Interviewer: What is the target?

Designer: It is a DNA alkylation repair protein from Bacteroidota, possibly a single domain of it.

Interviewer: And the site?

Designer: It is a largely helical surface with adjoining loops, where acidic side chains lie among small hydrophobic and aromatic ones. All the structures and binding effects we discuss are computed, not measured.

Interviewer: The target sequence is: MEHPIYAALLPLAEPNRVKDFSRYFQNYPGGYGEGDVFIGVMVPNRQLVAKEYALQWDEDVLASGLVHECHEVRHTALFALMRRFGAERKRRGHWHDFLRDHFEGINNWDLVDTCAYKIFGRMAFESGDYSTLEAFLASENMWHKRTAVVSTLHMINHGRFDEALAYCQVAAEGAPDILQKGIGWVLKCIWQKDAAVAEAHLEMGYLSGLYSRLVIRIGLEKADKDFRNAFLAMR

The starting binder is this nanobody: DVQLQESGGGLVQAGGSLRLSCAASGSIFSFAIVGWWRQAPGKEREFVARITSGGSTGLADSVKGRFTISIDSAENTLALQMNRLKPEDTAVYYCFARSGRAYWGQGTQVTVSS

In silico complex, binder last:
Amino acid sequence: MEHPIYAALLPLAEPNRVKDFSRYFQNYPGGYGEGDVFIGVMVPNRQLVAKEYALQWDEDVLASGLVHECHEVRHTALFALMRRFGAERKRRGHWHDFLRDHFEGINNWDLVDTCAYKIFGRMAFESGDYSTLEAFLASENMWHKRTAVVSTLHMINHGRFDEALAYCQVAAEGAPDILQKGIGWVLKCIWQKDAAVAEAHLEMGYLSGLYSRLVIRIGLEKADKDFRNAFLAMR
Amino acid sequence: DVQLQESGGGLVQAGGSLRLSCAASGSIFSFAIVGWWRQAPGKEREFVARITSGGSTGLADSVKGRFTISIDSAENTLALQMNRLKPEDTAVYYCFARSGRAYWGQGTQVTVSS
């Protein structure tokens, strides 16, 4: 019996898109998504399937969906969980813990970025319980570190930068490029809110060797081109 | 290398208070994050509380409202004020500090009797 989420997605699969997904998510040998499986379902169609079925699928379907071999199944399960999280106000802690406990399938940047600030960042901010974010940050798994870092976007959107600055600093040591891109994105979001704060932090990190040129290019992406080039030339 | 040393652990009755301290060999403000984790017998080490270099605090839900984390800049120490202690707070408490790599103290035992 095929998985209910897979069955719902299969009529929407476009096999000709699998090559593009393989390139974007690097499921080939040596890529950061090595071994992942795609069937070619576009994100809007994943969201439509989740919208139709999210309240019908039981927790066993969501649990097995989150760790399913097919990337689009995991992503659709995640969208469905997020719809339950949004709709079930008194059970948001349950869905937060549920996702945390089935997190091994959240193993590429799109999956992380879909849920990090909307579930983990939000729950930490609202509850004051930082235990999950601190555990993600402490993990040796780069997707856990990316989850912790990207979760701080919720705090940035509420004018609080300290958590994001600290988490970016901790996660940057030894970070592979895909984690560095997440760090750069978070610092760019700070720059858009308060350029002086972000520029001071990026300068400290760049001159000390903490942040790579990749982090700087992304973090100053919205800055004036001449300023960014002069910044990069400091080292 | 950074040396971290905890003190202030001990035996306390349920409902009582303890204050843990952590002394650092270098400036405690040089770390991005400083804080406390704990480990009960037979359990995994779990997060308790942390404070960022910018002053933002974060706690585990199980201790929120009962524990307060702070830095004494004059003494260069990290403190954990633990009020309304429960038997389930019984654990070895570890100070930690991070700027990238993590540094850990040797731990201090807290035992809460019923």

Numbering runs sequentially along each chain, with no antibody scheme. How do the two meet?

Designer: The binder's Ala32 and Ile33, in CDR1, cover the target helix around Ala166. In CDR2, Arg50 forms a salt bridge with the target's Glu134, and framework residues Trp37 and Phe47 pack there too. CDR3 reaches the target's Val170 and Glu173. Each step changes the parent, meaning the best design so far, and is judged against it.

Interviewer: Is it correct that F29S+T52I is predicted to outperform the parent?

Designer: No, it underperforms badly. Binder position 29, in CDR1, has no lasting target contact as Phe or Ser. In CDR2, Thr52 rests on the target's Ala166, and Ile extends that to Asp162 and Glu163, while the binder's Ser56 loses its hydrogen bond to Asp162. That bond may matter, or Phe29 may support its own loop; this pair cannot tell us.

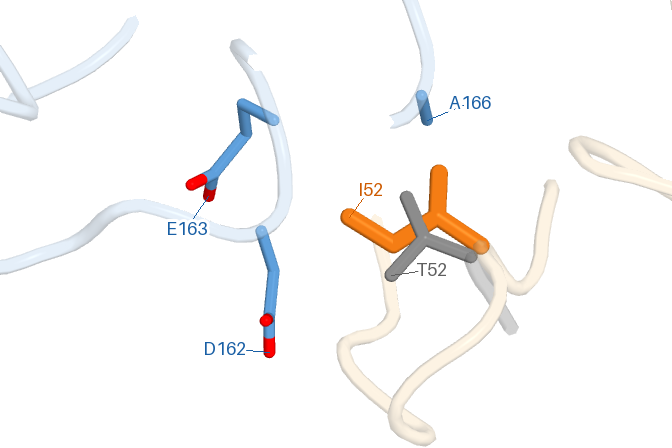
T52I beside the target's Asp162, Glu163 and Ala166, with the old side chain gray, the new one orange and target residues blue. Throughout, dashed lines are the polar contacts of just the one model drawn; the text counts only contacts that most of the models share.

Interviewer: Tell me if R98A+S99N compromises predicted binding.

Designer: It doesn't; it strengthens it, and this becomes the parent. Both positions are in CDR3. Arg98 lies against the target's Ala138 and Val170, whereas Ala keeps only Val170. Ser99 grazes Gln169 and Val170, and Asn grazes just Gln169. Removing a long, charged side chain from a nonpolar patch may help, but neither substitution is tested alone.

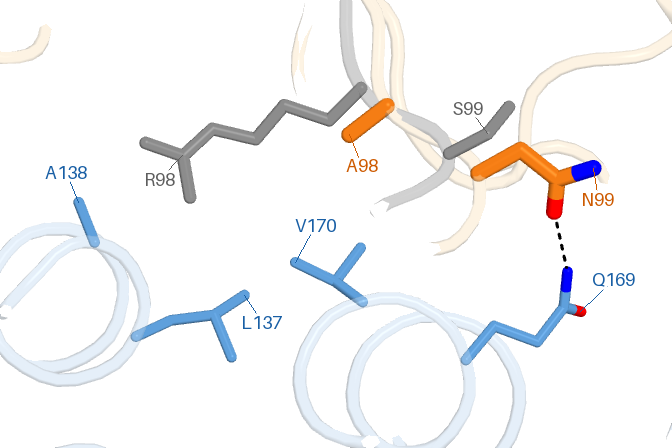
R98A+S99N with the target's Leu137, Ala138, Gln169 and Val170.

Interviewer: Evaluate T52F+R101F: better binder, worse binder or equivalent?

Designer: A much worse binder in the prediction, with no reliable placement on the target. In the parent, Thr52 meets the target's Ala166, and the backbone of Arg101, in CDR3, hydrogen-bonds to Glu173. A ring may be too bulky at 52, or losing the positive charge near Glu173 may hurt.

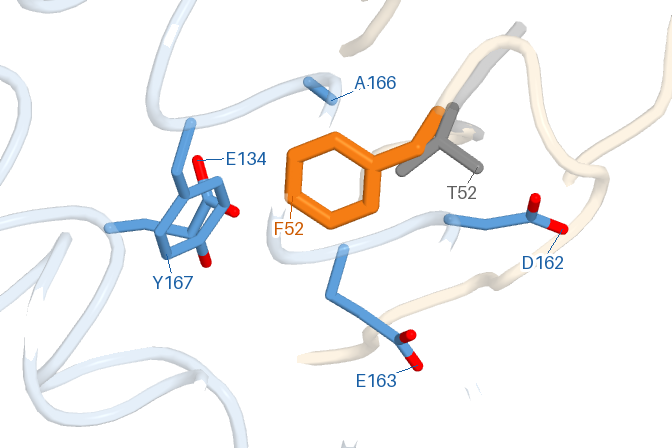
T52F laid onto the parent's pose, with the target's Glu134, Asp162, Glu163, Ala166 and Tyr167.

Interviewer: True or false: with G54S+S56R, the binder is predicted to bind less well than the parent.

Designer: True, far less well, and its position becomes uncertain. In the parent's CDR2, Gly54 skims the target's Asp162, while Ser56 hydrogen-bonds to it and packs against Glu163. Arginine might seem suited to those acids, but it is long, and the target's Arg160 is nearby. Replacing glycine could also strain the loop.

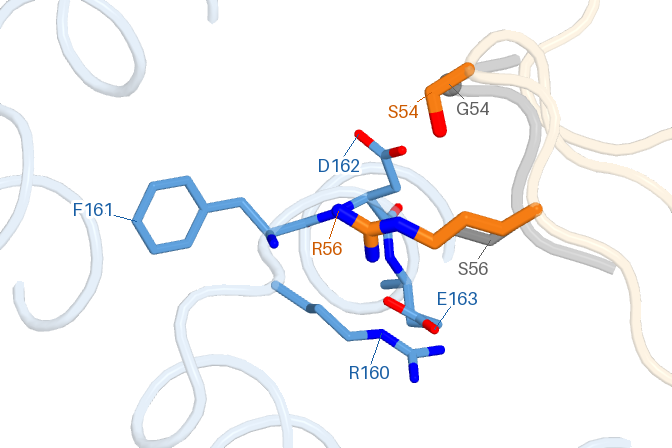
G54S+S56R laid onto the parent's pose, with the target's Arg160, Phe161, Asp162 and Glu163.

Interviewer: Categorise R50S+G54Y: is it predicted to enhance affinity, reduce it or leave it alone?

Designer: It reduces it sharply, and no convincing complex emerges. Serine cannot reproduce Arg50's salt bridge to the target's Glu134 or its reach to Tyr130. Tyrosine also puts a large ring where Gly54 just brushes Asp162. Either could be responsible.

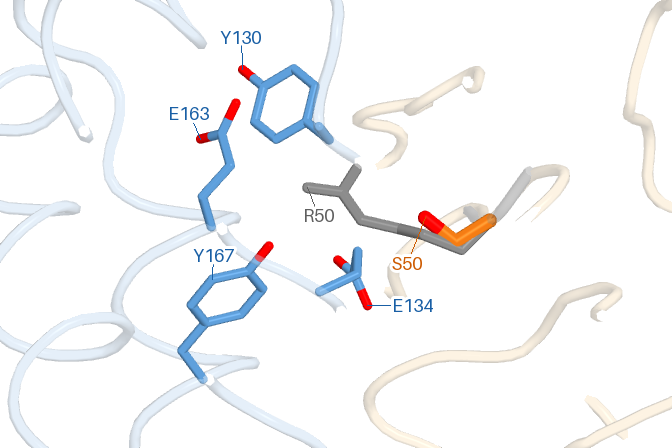
R50S laid onto the parent's pose, with the target's Tyr130, Glu134, Glu163 and Tyr167.

Interviewer: Would it be correct to expect G58Y+L59V to outperform the parent?

Designer: No, it is predicted to fall far short, without a dependable pose. In the parent's CDR2, Gly58 lightly touches the target's Tyr130, and Leu59 shares a backbone hydrogen bond with it. Such a close approach may leave no room for tyrosine, though the branched valine could also disturb it.

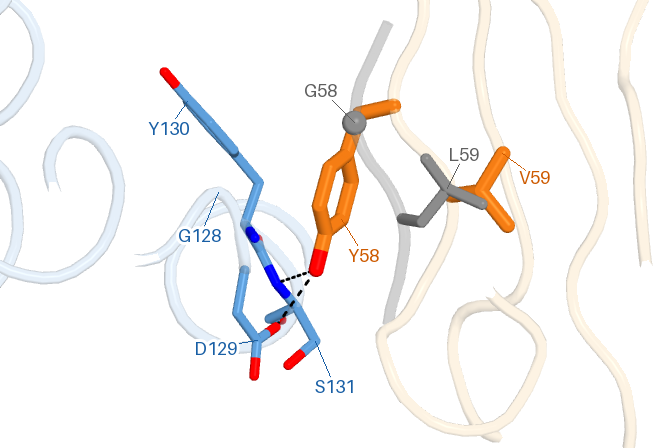
G58Y+L59V with the target's Gly128, Asp129, Tyr130 and Ser131.

Interviewer: Does G54Y+G100K compromise binding in the model?

Designer: Yes, severely; the binder finds no clear seat. The parent's Gly54 is beside the target's Asp162, and Gly100, in CDR3, skims Gln169, Val170 and Glu173. Lysine could in principle pair with Glu173, but both substitutions add bulk and restrict the backbone. Tyr54 recurs from an earlier losing pair, which makes it a suspect without clearing Lys100.

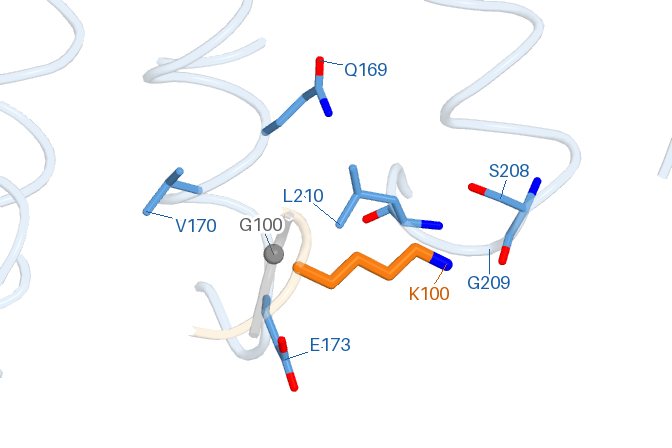
G100K laid onto the parent's pose, with the target's Gln169, Val170, Glu173 and Leu210.

Interviewer: How does A32V come out: better, worse or equivalent?

Designer: Far worse by prediction, and this substitution alone is enough to leave the pose unresolved. Ala32 fits against the target's Ala166 and Gln169. I infer that the space is too tight for valine's branched side chain.

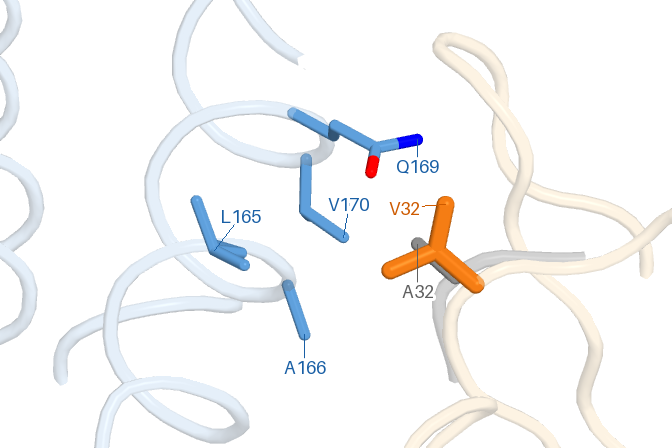
A32V laid onto the parent's pose, with the target's Leu165, Ala166, Gln169 and Val170.

Interviewer: True or false: G54P+S56T weakens predicted binding.

Designer: True, greatly, and the model cannot place the binder with confidence. Proline constrains the backbone where Gly54 passes the target's Asp162. Threonine retains a hydroxyl, but its methyl could disturb how Ser56 meets Asp162 and Glu163. The two effects can't be separated.

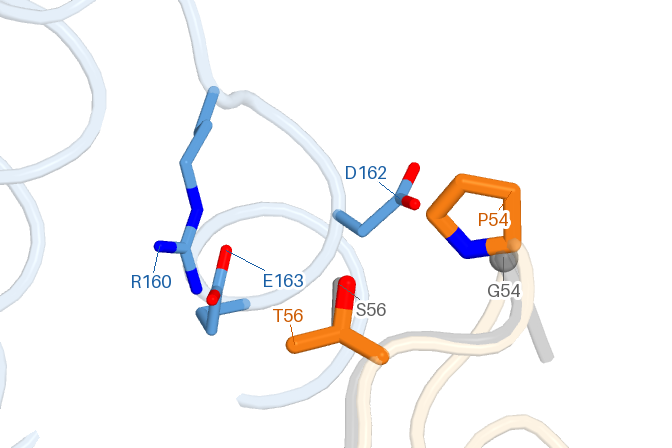
G54P+S56T laid onto the parent's pose, with the target's Arg160, Asp162 and Glu163.

Interviewer: Where does R101K fall for predicted affinity: enhancing, reducing or neutral?

Designer: Enhancing, so it joins R98A+S99N in the parent. Arg101 makes a backbone hydrogen bond to the target's Glu173, while Lys only brushes that residue. The positive charge stays near the acid, but the contacts don't explain the gain.

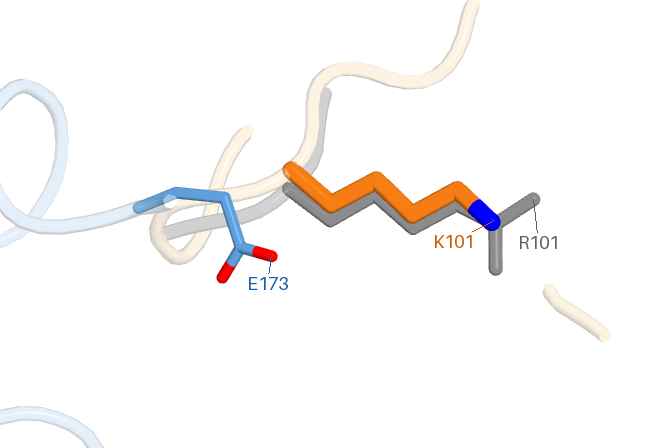
R101K beside the target's Glu173.

Interviewer: Is it correct that G58S+G100S beats the parent in the prediction?

Designer: No, it is on par, and the parent stays. Where Gly58 hardly meets the target's Tyr130, Ser packs against it and hydrogen-bonds to the backbone of Gly128 and Tyr130. Ser100 turns glycine's light contacts into packing on Glu173. However, the binder's Phe47 loses its contact with Tyr130, and Leu59 its backbone bond. The gains and losses may cancel.

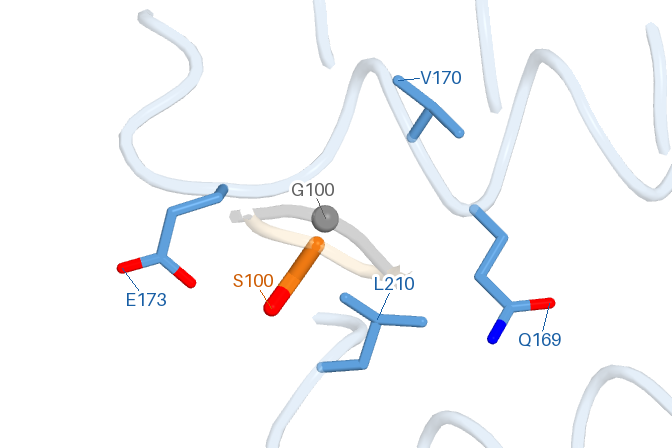
G100S with the target's Gln169, Val170, Glu173 and Leu210.

Interviewer: Tell me whether T52I+G58A compromises modelled binding.

Designer: It doesn't; it improves it, and both are carried forward. Ile52 again spreads from the target's Ala166 to Asp162 and Glu163, and Ala58 puts a methyl against Tyr130, which glycine only grazes. The binder's Asn99 gains a backbone hydrogen bond to Gln169, although Phe47, Arg50 and Leu59 lose their Tyr130 contacts. Modest added bulk plausibly fills gaps, but the credit belongs to the pair. Since Ile52 is accepted here, F29S looks the likelier cause of the first step's loss, though the parents differ.

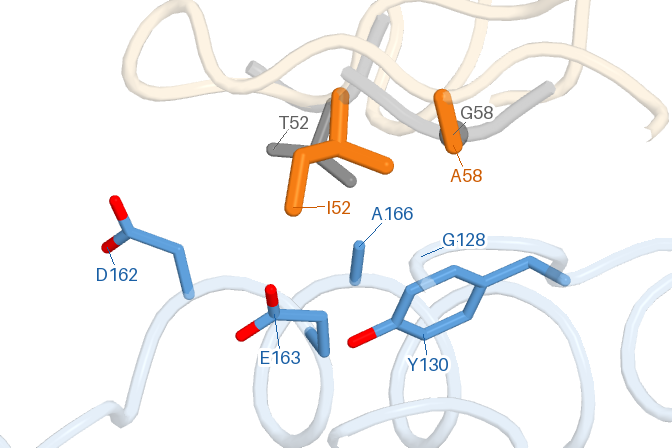
T52I+G58A with the target's Gly128, Tyr130, Asp162, Glu163 and Ala166.

Interviewer: Evaluate A32G+A58S: better, worse or equivalent?

Designer: A much worse binder, as computed. Gly32 keeps only a faint touch on the target's Ala166 and Gln169. Ser58 stays against Tyr130 and adds hydrogen bonds to the backbone there and at Gly128. Elsewhere, the binder's Trp37 gains packing on Ala135, and Gly100 and Lys101 gain backbone bonds to Gln169 and Glu173, while Asn99 loses its own. Ser58 is tolerated in an earlier pair, so I suspect the missing Ala32 methyl.

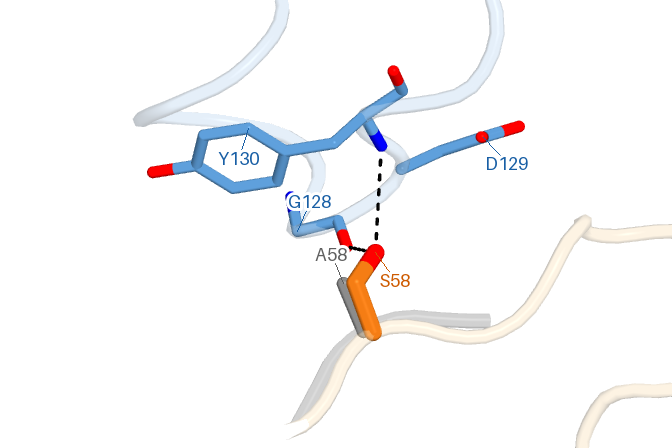
A58S with the target's Gly128, Asp129 and Tyr130.

Interviewer: True or false: with G54N, the binder is no longer expected to bind as well as the parent.

Designer: True, it is predicted to bind less well. Asn packs against the target's Asp162 and hydrogen-bonds to it, where Gly54 barely reaches. The added contact doesn't account for a loss; perhaps the loop needs glycine's backbone freedom.

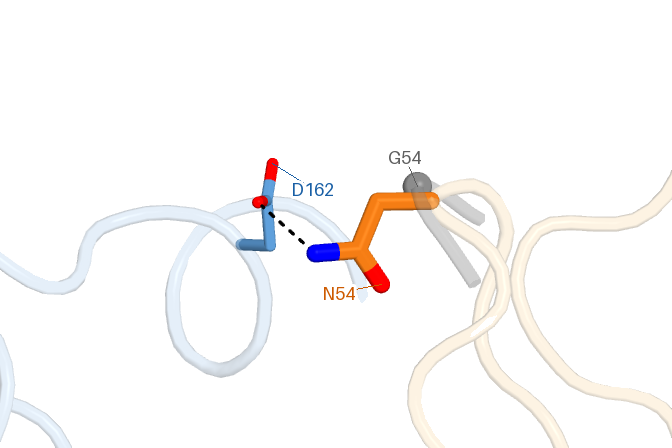
G54N beside the target's Asp162.

Interviewer: Categorise G54L by its predicted effect on affinity.

Designer: Affinity-reducing. Leu loses glycine's slight touch on the target's Asp162 and makes no stable contact, and the binder's Asn99 loses its backbone bond to Gln169. With polar and nonpolar replacements both losing, loop shape seems a likelier cause than side-chain chemistry.

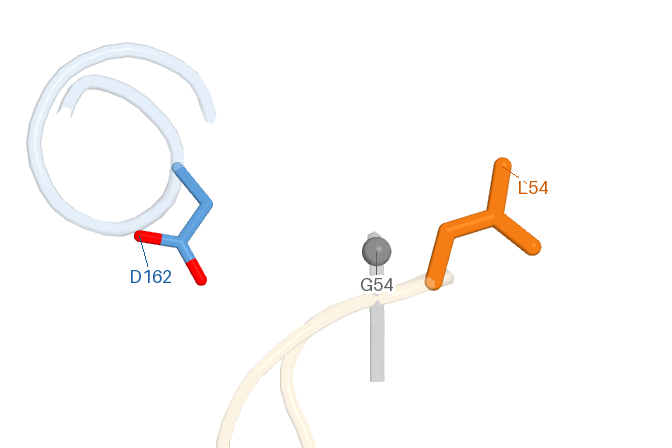
G54L beside the target's Asp162.

Interviewer: Is it correct that S56N outperforms the parent in predicted binding?

Designer: No, performance is about the same, so it isn't kept. In this parent, Ser56 only skims the target's Arg160 and Glu163, and Asn adds an equally light touch on Asp162. So loosely engaged a position apparently accepts either small polar residue.

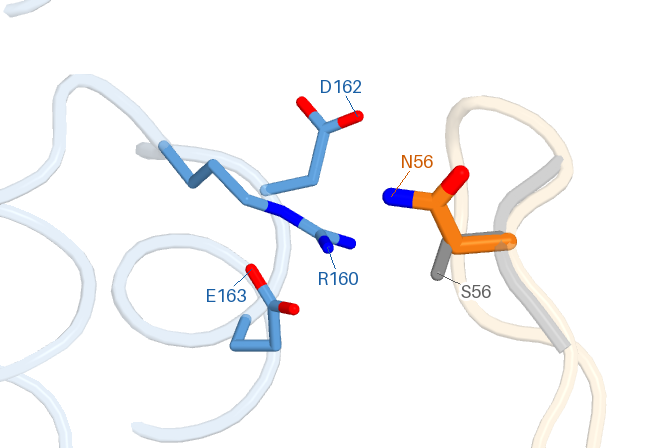
S56N with the target's Arg160, Asp162 and Glu163.

Interviewer: Which design is best overall?

Designer: The one carrying T52I+G58A+R98A+S99N+R101K. It is predicted to bind far better than the start, with a confidently modelled interface. Its sequence is: DVQLQESGGGLVQAGGSLRLSCAASGSIFSFAIVGWWRQAPGKEREFVARIISGGSTALADSVKGRFTISIDSAENTLALQMNRLKPEDTAVYYCFAANGKAYWGQGTQVTVSS

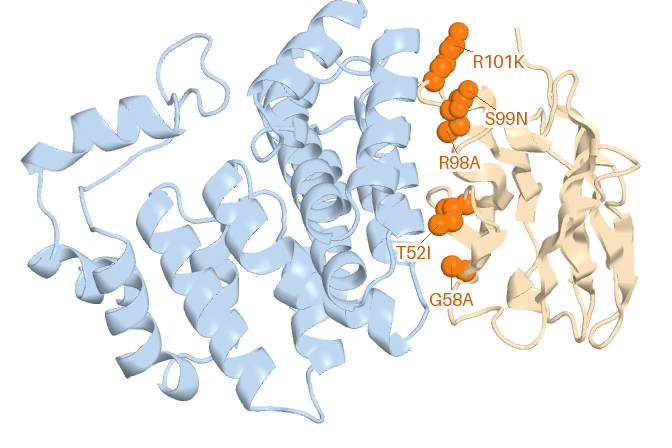
The whole final complex, with the target pale blue, the binder pale orange and the side chains that differ from the start as orange spheres.

Interviewer: What does this target want from a binder?

Designer: The predictions favor compact nonpolar side chains along the target helix running from Asp162 to Val170: the binder's Ala32 on Ala166 and Gln169, Ile33 on Tyr167 and Val170, Ile52 on Asp162, Glu163 and Ala166, and Ala98 on Val170. Beside them, Asn99 hydrogen-bonds to Gln169 and Lys101 lies against Glu173.

Around the target's Glu134, the best model keeps Arg50's salt bridge and the aromatic Trp37 and Phe47. A small residue at binder position 58 suits Tyr130, and the framework's Asp61 and Lys64 hydrogen-bond to Asp129 and Ser127, despite the like charges of the two aspartates. Several of these preferences rest on paired substitutions or on contacts alone.

The predictions argue against replacing Gly54 or enlarging Ala32, and less certainly against shrinking Ala32, removing Phe29 or Arg50, or putting aromatic rings at 52 and 58. They favor a close fit, and extra hydrogen bonds do not by themselves improve a design.